# Varying a minibinder against a Nitrospirota protein

The starting design is a 63-residue minibinder that rests two helices against its target, a ribosomal RNA adenine methylase transferase N-terminal domain-containing protein from Nitrospirota. All structures and binding effects described here are computed predictions, not measurements.

Target sequence: MCAVCPSWLSFILYNPLRKAFTDRAKILEESGITPDSIVLEIGAGNGFLTEVLAGRAQKVIAVELQDGMVRKLEKRIERLRDRVEIVRADIAALTLGDGIADVCLLYYSFHEVSNKEGAVTQISRAVRKGGILSIYEPAIEVTKRAMEKTVAAFEQKGFLREVISDRTFTRFARLRKKADT

Starting design: SDEEDDRRELMAARKPFLAFYQSLLATLLAMGPEGNQYLRDMVEGARAMIRKIKRKMKEFAAQ

Predicted starting complex, target first:
């Protein structure tokens, strides 16, 4: 399938494969998500992770740029709508409040951002001190060097590495925003 | 060069990903998808992914 799939195609064709081969509970666990968490999800897509996030976290702020994906997202989480704030935006152009999120989750989304510097700025501001930034990237699109560059950009904004893990198909990083002195 | 190393790394990542989807497709076809729309959709999803991966690997080799 393509990196940017038509909305209906990704829902119908990928849904059973995605569920069968993606351990969403593990992703939430690795990202430190708890029932008290306010989660900022960047690149929510059709809501594949959003639906499990909404079932587990206190609140999800789901940022998605594409109208077609937003419509799919709305449909998927309609029974959980009281837990999800959908924001149709480019994260790089979106000003969020300081420290509004306990966890920011980038699931196969950061490499698609055109203004990465702007996105780093806005994400870094949005994550609270002591909060988590959890980054997953596909190994077929993102090299170790590219992932290291992404991690380094967030380190310049006060994040520390907690976990760096290269898997067969996935590059994973969990970063922690330093608590202020 | 860093660019040459990146291309080699991406090719190395794409080969096992392709093998995974080719094996998945073979398994799905062996299950007899003809009377099952759900299985047919999974077959088409696997085929589409195989085409995408092959295209990306072909683009690399053409450089």
């Amino acid at each position: 399938m393509c990196a940017v799939c038509p909305s209906w195609l990704s829902f119908i064709l990928y849904n059973p494969l995605r569920k069968a081969f993606t351990d969403r509970a593990k992703i939430l666990e690795e990202s430190g998500i708890t029932p008290d968490s306010i989660v900022l999800e960047i690149g929510a897509g059709n809501g594949f992770l959003t639906e499990v996030l909404a079932g587990r976290a206190q609140k999800v702020i789901a940022v998605e740029l594409q109208d077609g994906m937003v419509r799919k997202l709305e449909k998927r989480i309609e029974r959980l709508r009281d837990r999800v704030e959908i924001v149709r935006a480019d994260i790089a152009a979106l000003t969020l409040g300081d420290g509004i999120a306990d966890v920011c989750l980038l699931y196969y989304s950061f490499h698609e951002v055109s203004n990465k510097e702007g996105a780093v700025t806005q994400i870094s501001r949005a994550v609270r001190k002591g909060g988590i930034l959890s980054i997953y990237e596909p190994a077929i699109e993102v090299t170790k060097r590219a992932m290291e560059k992404t991690v380094a950009a967030f380190e310049q904004k006060g994040f520390l590495r907690e976990v760096i893990s290269d898997r067969t198909f996935t590059r994973f990083a969990r970063l922690r925003k330093k608590a202020d002195t | 060069s860093d660019e040459e190393d990146d291309r080699r790394e991406l090719m190395a990542a794409r080969k096992p990903f392709l093998a995974f989807y080719q094996s998945l497709l073979a398994t799905l076809l062996a299950m007899g998808p003809e009377g099952n729309q759900y299985l047919r959709d999974m077959v088409e999803g696997a085929r589409a992914m195989i085409r995408k991966i092959k295209r990306k690997m072909k683009e690399f080799a053409a450089q």

Target residues are always labelled as such; all others belong to the binder. On helix 1, Asp2, Asp6 and Glu9 face a basic patch formed by target Lys144, Arg145 and Arg171. Leu10, Arg14 and Phe17 follow the target loop from Ile140 to Thr143, while Phe20 and Leu24 meet target Phe21. On helix 2, Tyr38 and Met42 cover target Pro16, and Lys56 pairs with target Glu141.

## Trial 1: Pro16Ile/Lys52Tyr

With Pro16Ile/Lys52Tyr, the modelled interface improves greatly over the start. On helix 2, Tyr52 hydrogen-bonds to target Glu141, which the lysine only grazes. Ile16 remains peripheral, near target Thr168 and Phe169, but replacing proline plausibly steadies helix 1. The binder shifts, bringing Ile53 against target Ile140 and lifting Tyr38 off target Pro16. Neither mutation can be credited alone, and the pair becomes part of the working design.

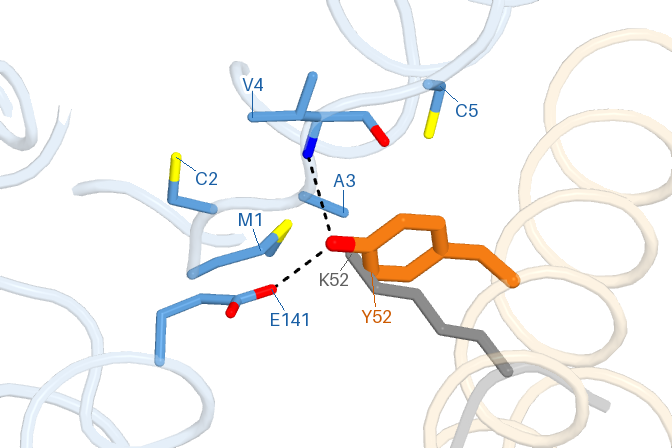
Lys52Tyr with target Glu141 and Met1 through Cys5, showing the old side chain in gray, the new one in orange and target residues in blue. Throughout, dashed lines are the polar contacts of just the one model drawn; the description keeps to bonds found in a majority of the models.

## Trial 2: Glu9Gln

Glu9Gln is computed to be unfavorable. Glutamine still lies against target Thr143 and Lys144 and hydrogen-bonds to the latter's backbone, but the salt bridge to target Arg171 becomes a hydrogen bond. Since the two side chains have similar shapes, the missing charge is the likely cause. Glu9 stays.

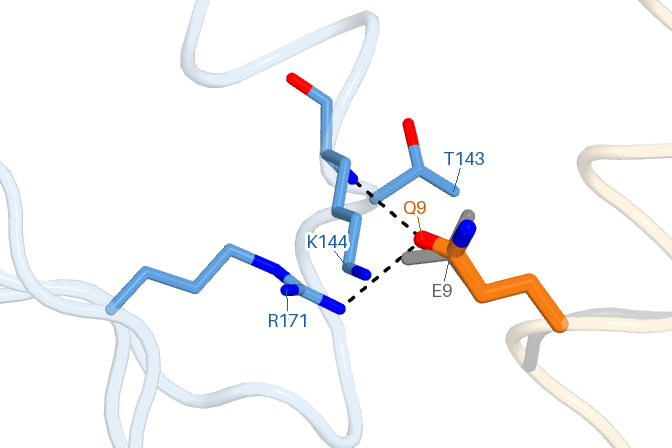
Glu9Gln beside target Thr143, Lys144 and Arg171.

## Trial 3: Glu9Lys

The Glu9Lys variant is expected to be a much weaker binder than the working design. Lysine keeps none of the glutamate's contacts, probably because the basic patch repels it. A new backbone hydrogen bond between Asp2 and target Arg145 does not compensate. Glu9 is retained, with negative charge ranking above neutral, and neutral above positive.

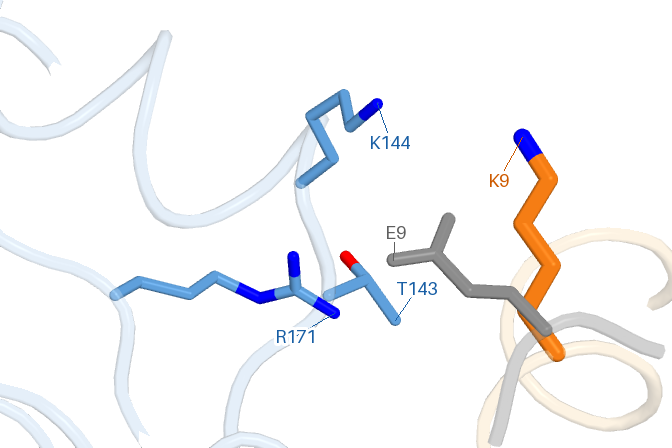
Glu9Lys with target Thr143, Lys144 and Arg171.

## Trial 4: Asp41Glu

Asp41Glu leaves predicted binding about the same. Either acid on helix 2 rests on target Pro16, and the glutamate variant adds a backbone hydrogen bond with target Asn15. Meanwhile, target Ile140 gains contact with Ala13 and loses Ile53. These adjustments bring no clear advantage, so Asp41 remains.

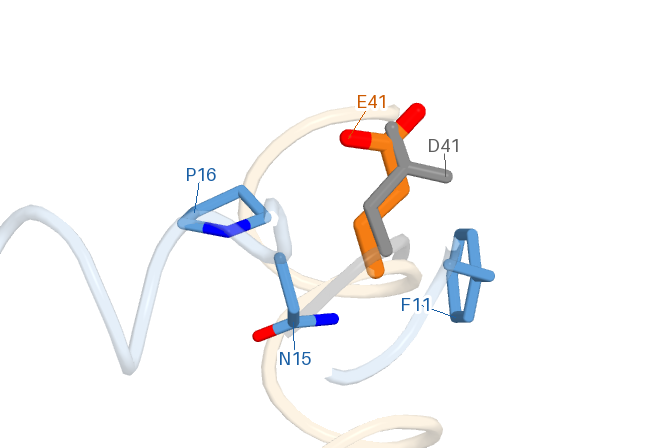
Asp41Glu near target Phe11, Asn15 and Pro16.

## Trial 5: Phe17Thr

Phe17Thr is computed to be highly favorable. Threonine touches the same target residues as the ring it replaces, Ile140 and Phe169, but the binder settles differently. Ala13 now meets target Ala139 and Ile140, Tyr38 returns to target Pro16, and Ile53 leaves target Ile140. The smaller side chain may let helix 1 sit closer to the target loop. Thr17 joins the working design.

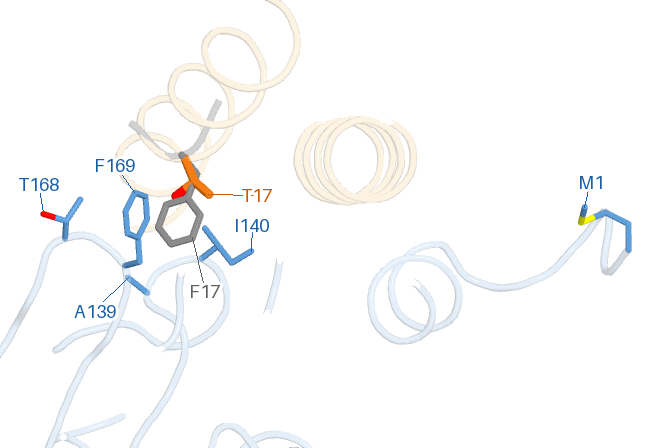
Phe17Thr among target Ala139, Ile140, Thr168 and Phe169.

## Trial 6: Gly45Val/Met49Val

The modelled interface deteriorates with Gly45Val/Met49Val. Gly45 only brushes target Leu17, Met49 has no consistent partner at this stage, and neither valine finds one. Tyr38 also loses target Pro16. Valine's branched side chain is a relatively poor fit for helices and may disturb helix 2, though the two effects cannot be separated. Both mutations are dropped.

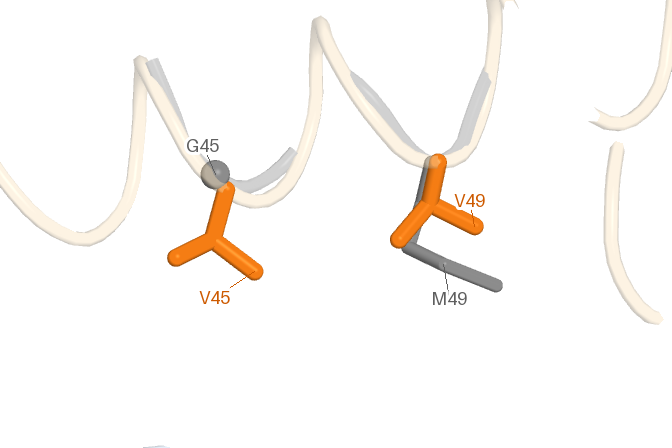
Gly45Val/Met49Val, with the previous binder overlaid on the new pose and no target residue near enough to show.

## Trial 7: Leu10Asn

Leu10Asn is expected to give a far weaker binder. Leucine on helix 1 nestles against target Glu141 and Thr143, whereas asparagine merely skims that loop. Ala13 also loses target Ala139, and Ala48 loses target Phe11. Even polar residues offer carbon surfaces, which leucine probably covers better than a small amide can. Leu10 is kept.

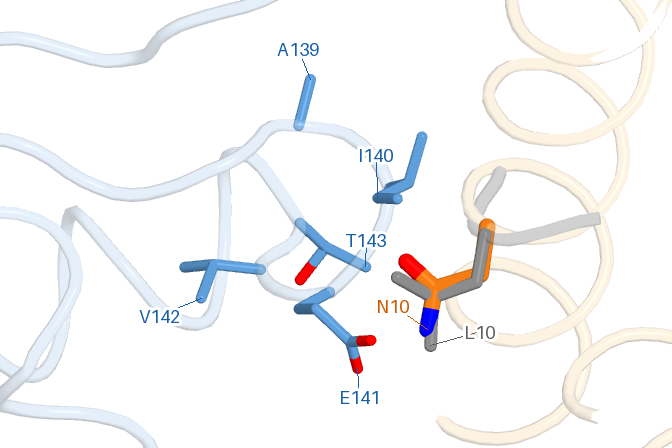
Leu10Asn alongside target residues Ala139 through Thr143.

## Trial 8: Tyr38Lys/Tyr52Arg

Together, Tyr38Lys/Tyr52Arg are computed to be unfavorable. Lys38 gives up the contact with target Pro16. Tyr52, which in the working design lies against target Ser7 and Ile140 and hydrogen-bonds to target Glu141, gives way to an arginine that scarcely reaches that glutamate. The binder moves, and Lys56 comes against target Glu141. Flexible, charged chains seem to replace the rings poorly at one or both sites, and the tyrosines stay.

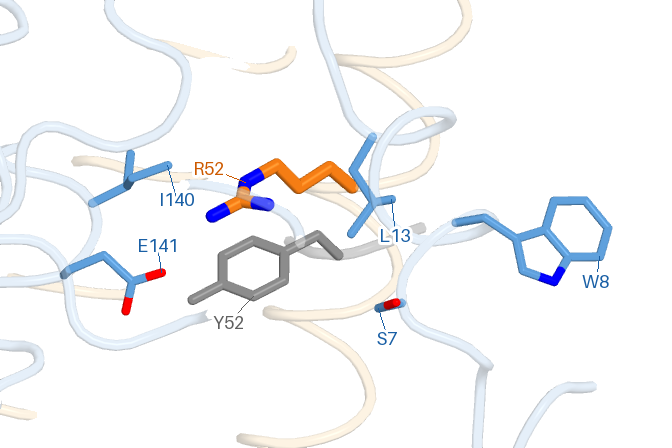
Tyr52Arg with target Ser7, Trp8, Leu13, Ile140 and Glu141.

## Trial 9: Asp2Glu/Glu44Leu

Asp2Glu/Glu44Leu is computed to be roughly neutral. Glu2 stays against target Arg145 and adds a salt bridge to it, while position 44 on helix 2 has no lasting contact either way. An ion pair at the end of a helix may be too exposed to contribute much. Neither mutation is carried forward.

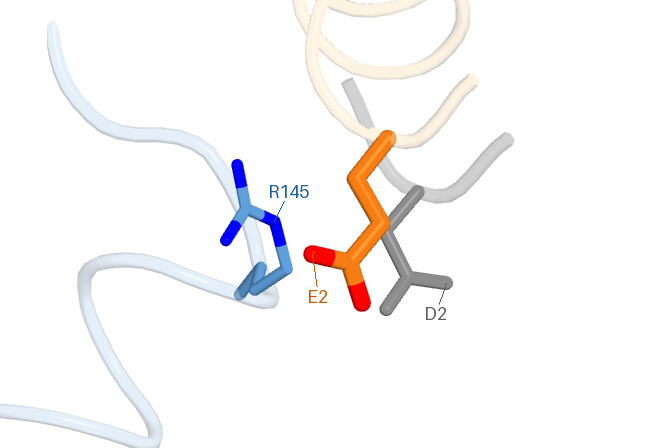
Asp2Glu next to target Arg145.

## Trial 10: Asp6Asn/Thr17Asp

With Asp6Asn/Thr17Asp, the modelled interface deteriorates sharply. Asn6 gains a hydrogen bond to target Thr143 but loses the salt bridge to target Arg145, which pairs with Asp2 instead. Asp17 still touches target Ile140 and Phe169, placing a charge on a nonpolar surface, and Ala48 loses target Phe11. Either charge change could be costly, so the blame cannot be assigned. The working design is unchanged.

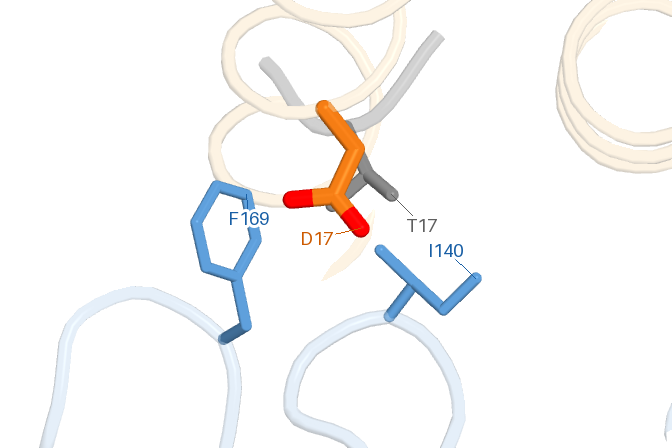
Thr17Asp beside target Ile140 and Phe169.

## Trial 11: Glu44Ala

Predicted binding is essentially unchanged by Glu44Ala. The glutamate has no regular partner, and alanine only grazes target Leu13, suggesting a peripheral position. Ala48 loses target Phe11 and Tyr52 loses target Ile140 without evident cost. Glu44 remains.

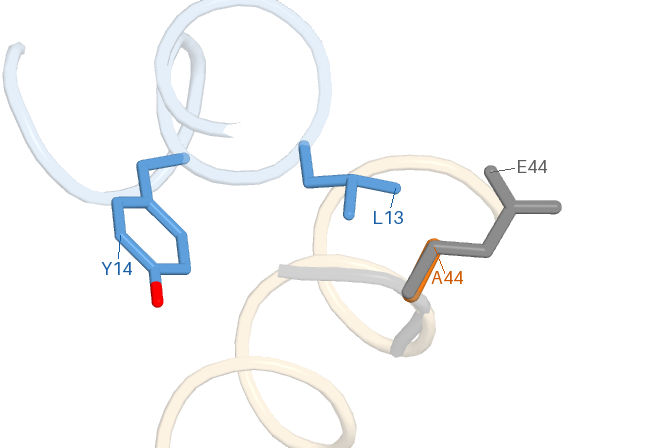
Glu44Ala near target Leu13 and Tyr14.

## Trial 12: Tyr21Ile/Gly45Tyr

The Tyr21Ile/Gly45Tyr variant is expected to be a weaker binder. Tyr45 reaches well beyond glycine to lie against target Phe11, Asn15 and Leu17. On helix 1, however, Ile21 loses the original ring's contact with target Leu17, and elsewhere Tyr52 leaves target Ile140. Losing Tyr21 may outweigh the new contacts, or position 45 may tolerate bulk poorly, which would also fit trial 6. Both mutations are set aside.

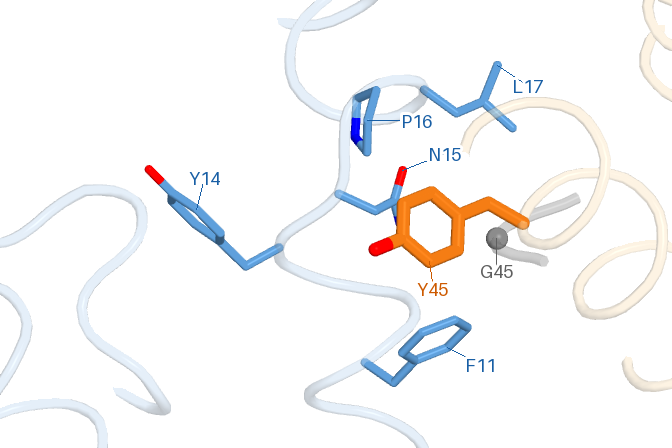
Gly45Tyr among target Phe11, Tyr14, Asn15, Pro16 and Leu17.

## Trial 13: Phe60Leu

The modelled interface improves with Phe60Leu. Neither side chain, near the end of helix 2, engages the target consistently, and the only contact change is that Tyr52 leaves target Ile140. The contacts do not explain this gain. Leu60 enters the working design.

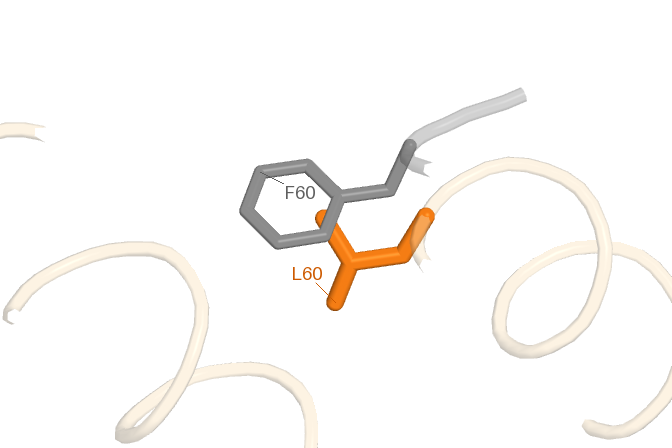
Phe60Leu, with no target residue close enough to appear.

## Trial 14: Leu10Gly/Leu24Val

Leu10Gly/Leu24Val is computed to be strongly unfavorable. Glycine abandons target Glu141 and Thr143, while the shorter Val24 keeps target Phe21 but loses target Leu17. Ala13 comes off the target loop and the salt bridge from Arg14 to target Glu141 breaks, although Ile53 regains target Ile140. Trial 7 suggests that losing Leu10 matters here, but Val24 may contribute too. Both leucines stay.

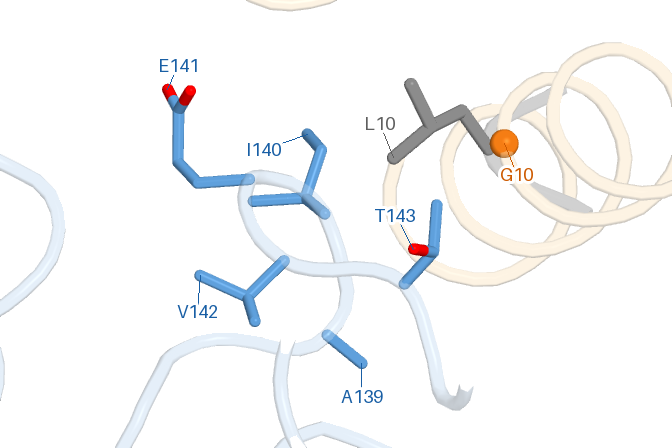
Leu10Gly beside target residues Ala139 through Thr143.

## Trial 15: Arg14Leu

Arg14Leu makes little difference to predicted binding. Leucine preserves the packing of helix 1 against target Ile140 but gives up arginine's hydrogen bond to that residue's backbone and its salt bridge to target Glu141. Tyr52 also loses target Trp8. Nonpolar contact may be what counts most at position 14. The working design keeps Arg14.

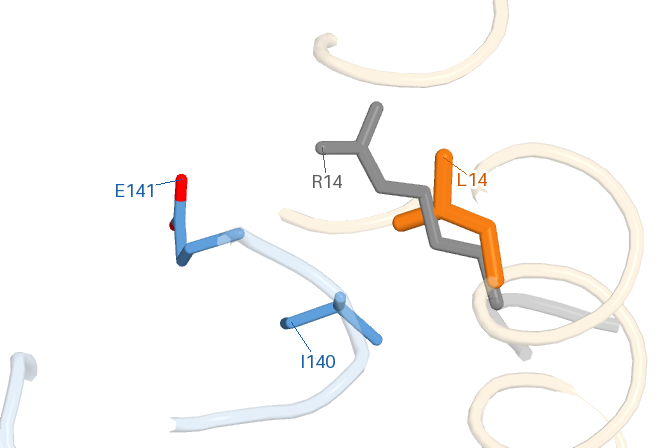
Arg14Leu with target Ile140 and Glu141.

## The final design and what the target wants

The best design overall carries Pro16Ile/Phe17Thr/Lys52Tyr/Phe60Leu. It is expected to be a much stronger binder than the start, and its interface is predicted with confidence.

Final design: SDEEDDRRELMAARKITLAFYQSLLATLLAMGPEGNQYLRDMVEGARAMIRYIKRKMKELAAQ

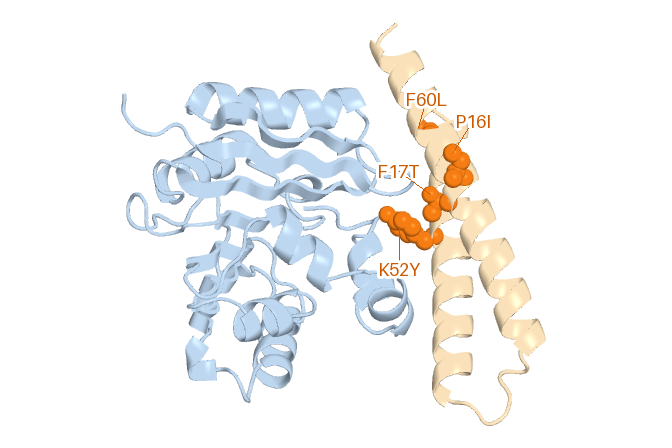
The final complex, with the target in pale blue, the binder in pale orange and side chains that differ from the start as orange spheres.

On helix 1, the predictions favor an acid at position 9 facing target Arg171, leucine at 10 against target Glu141 and Thr143, and a small, uncharged threonine at 17 beside target Ile140 and Phe169. Asp6, paired with target Arg145, may also matter. Ala13 fits against the target loop, while Phe20, Tyr21 and Leu24 together cover hydrophobic target Leu17, Phe21 and Phe169.

On helix 2, they favor tyrosines at 38 and 52, meeting target Pro16 and Glu141 respectively, and glycine at 45. These preferences, like that for isoleucine over proline at 16 on helix 1, rest on paired mutations. Leucine is preferred to phenylalanine at 60, and positions 2, 14, 41 and 44 tolerate the substitutions tried.

Above all, the predictions argue against neutralizing or reversing the charge at 9, trading Leu10 for a small or polar residue, and placing a bulky ring, or possibly an acid, at 17.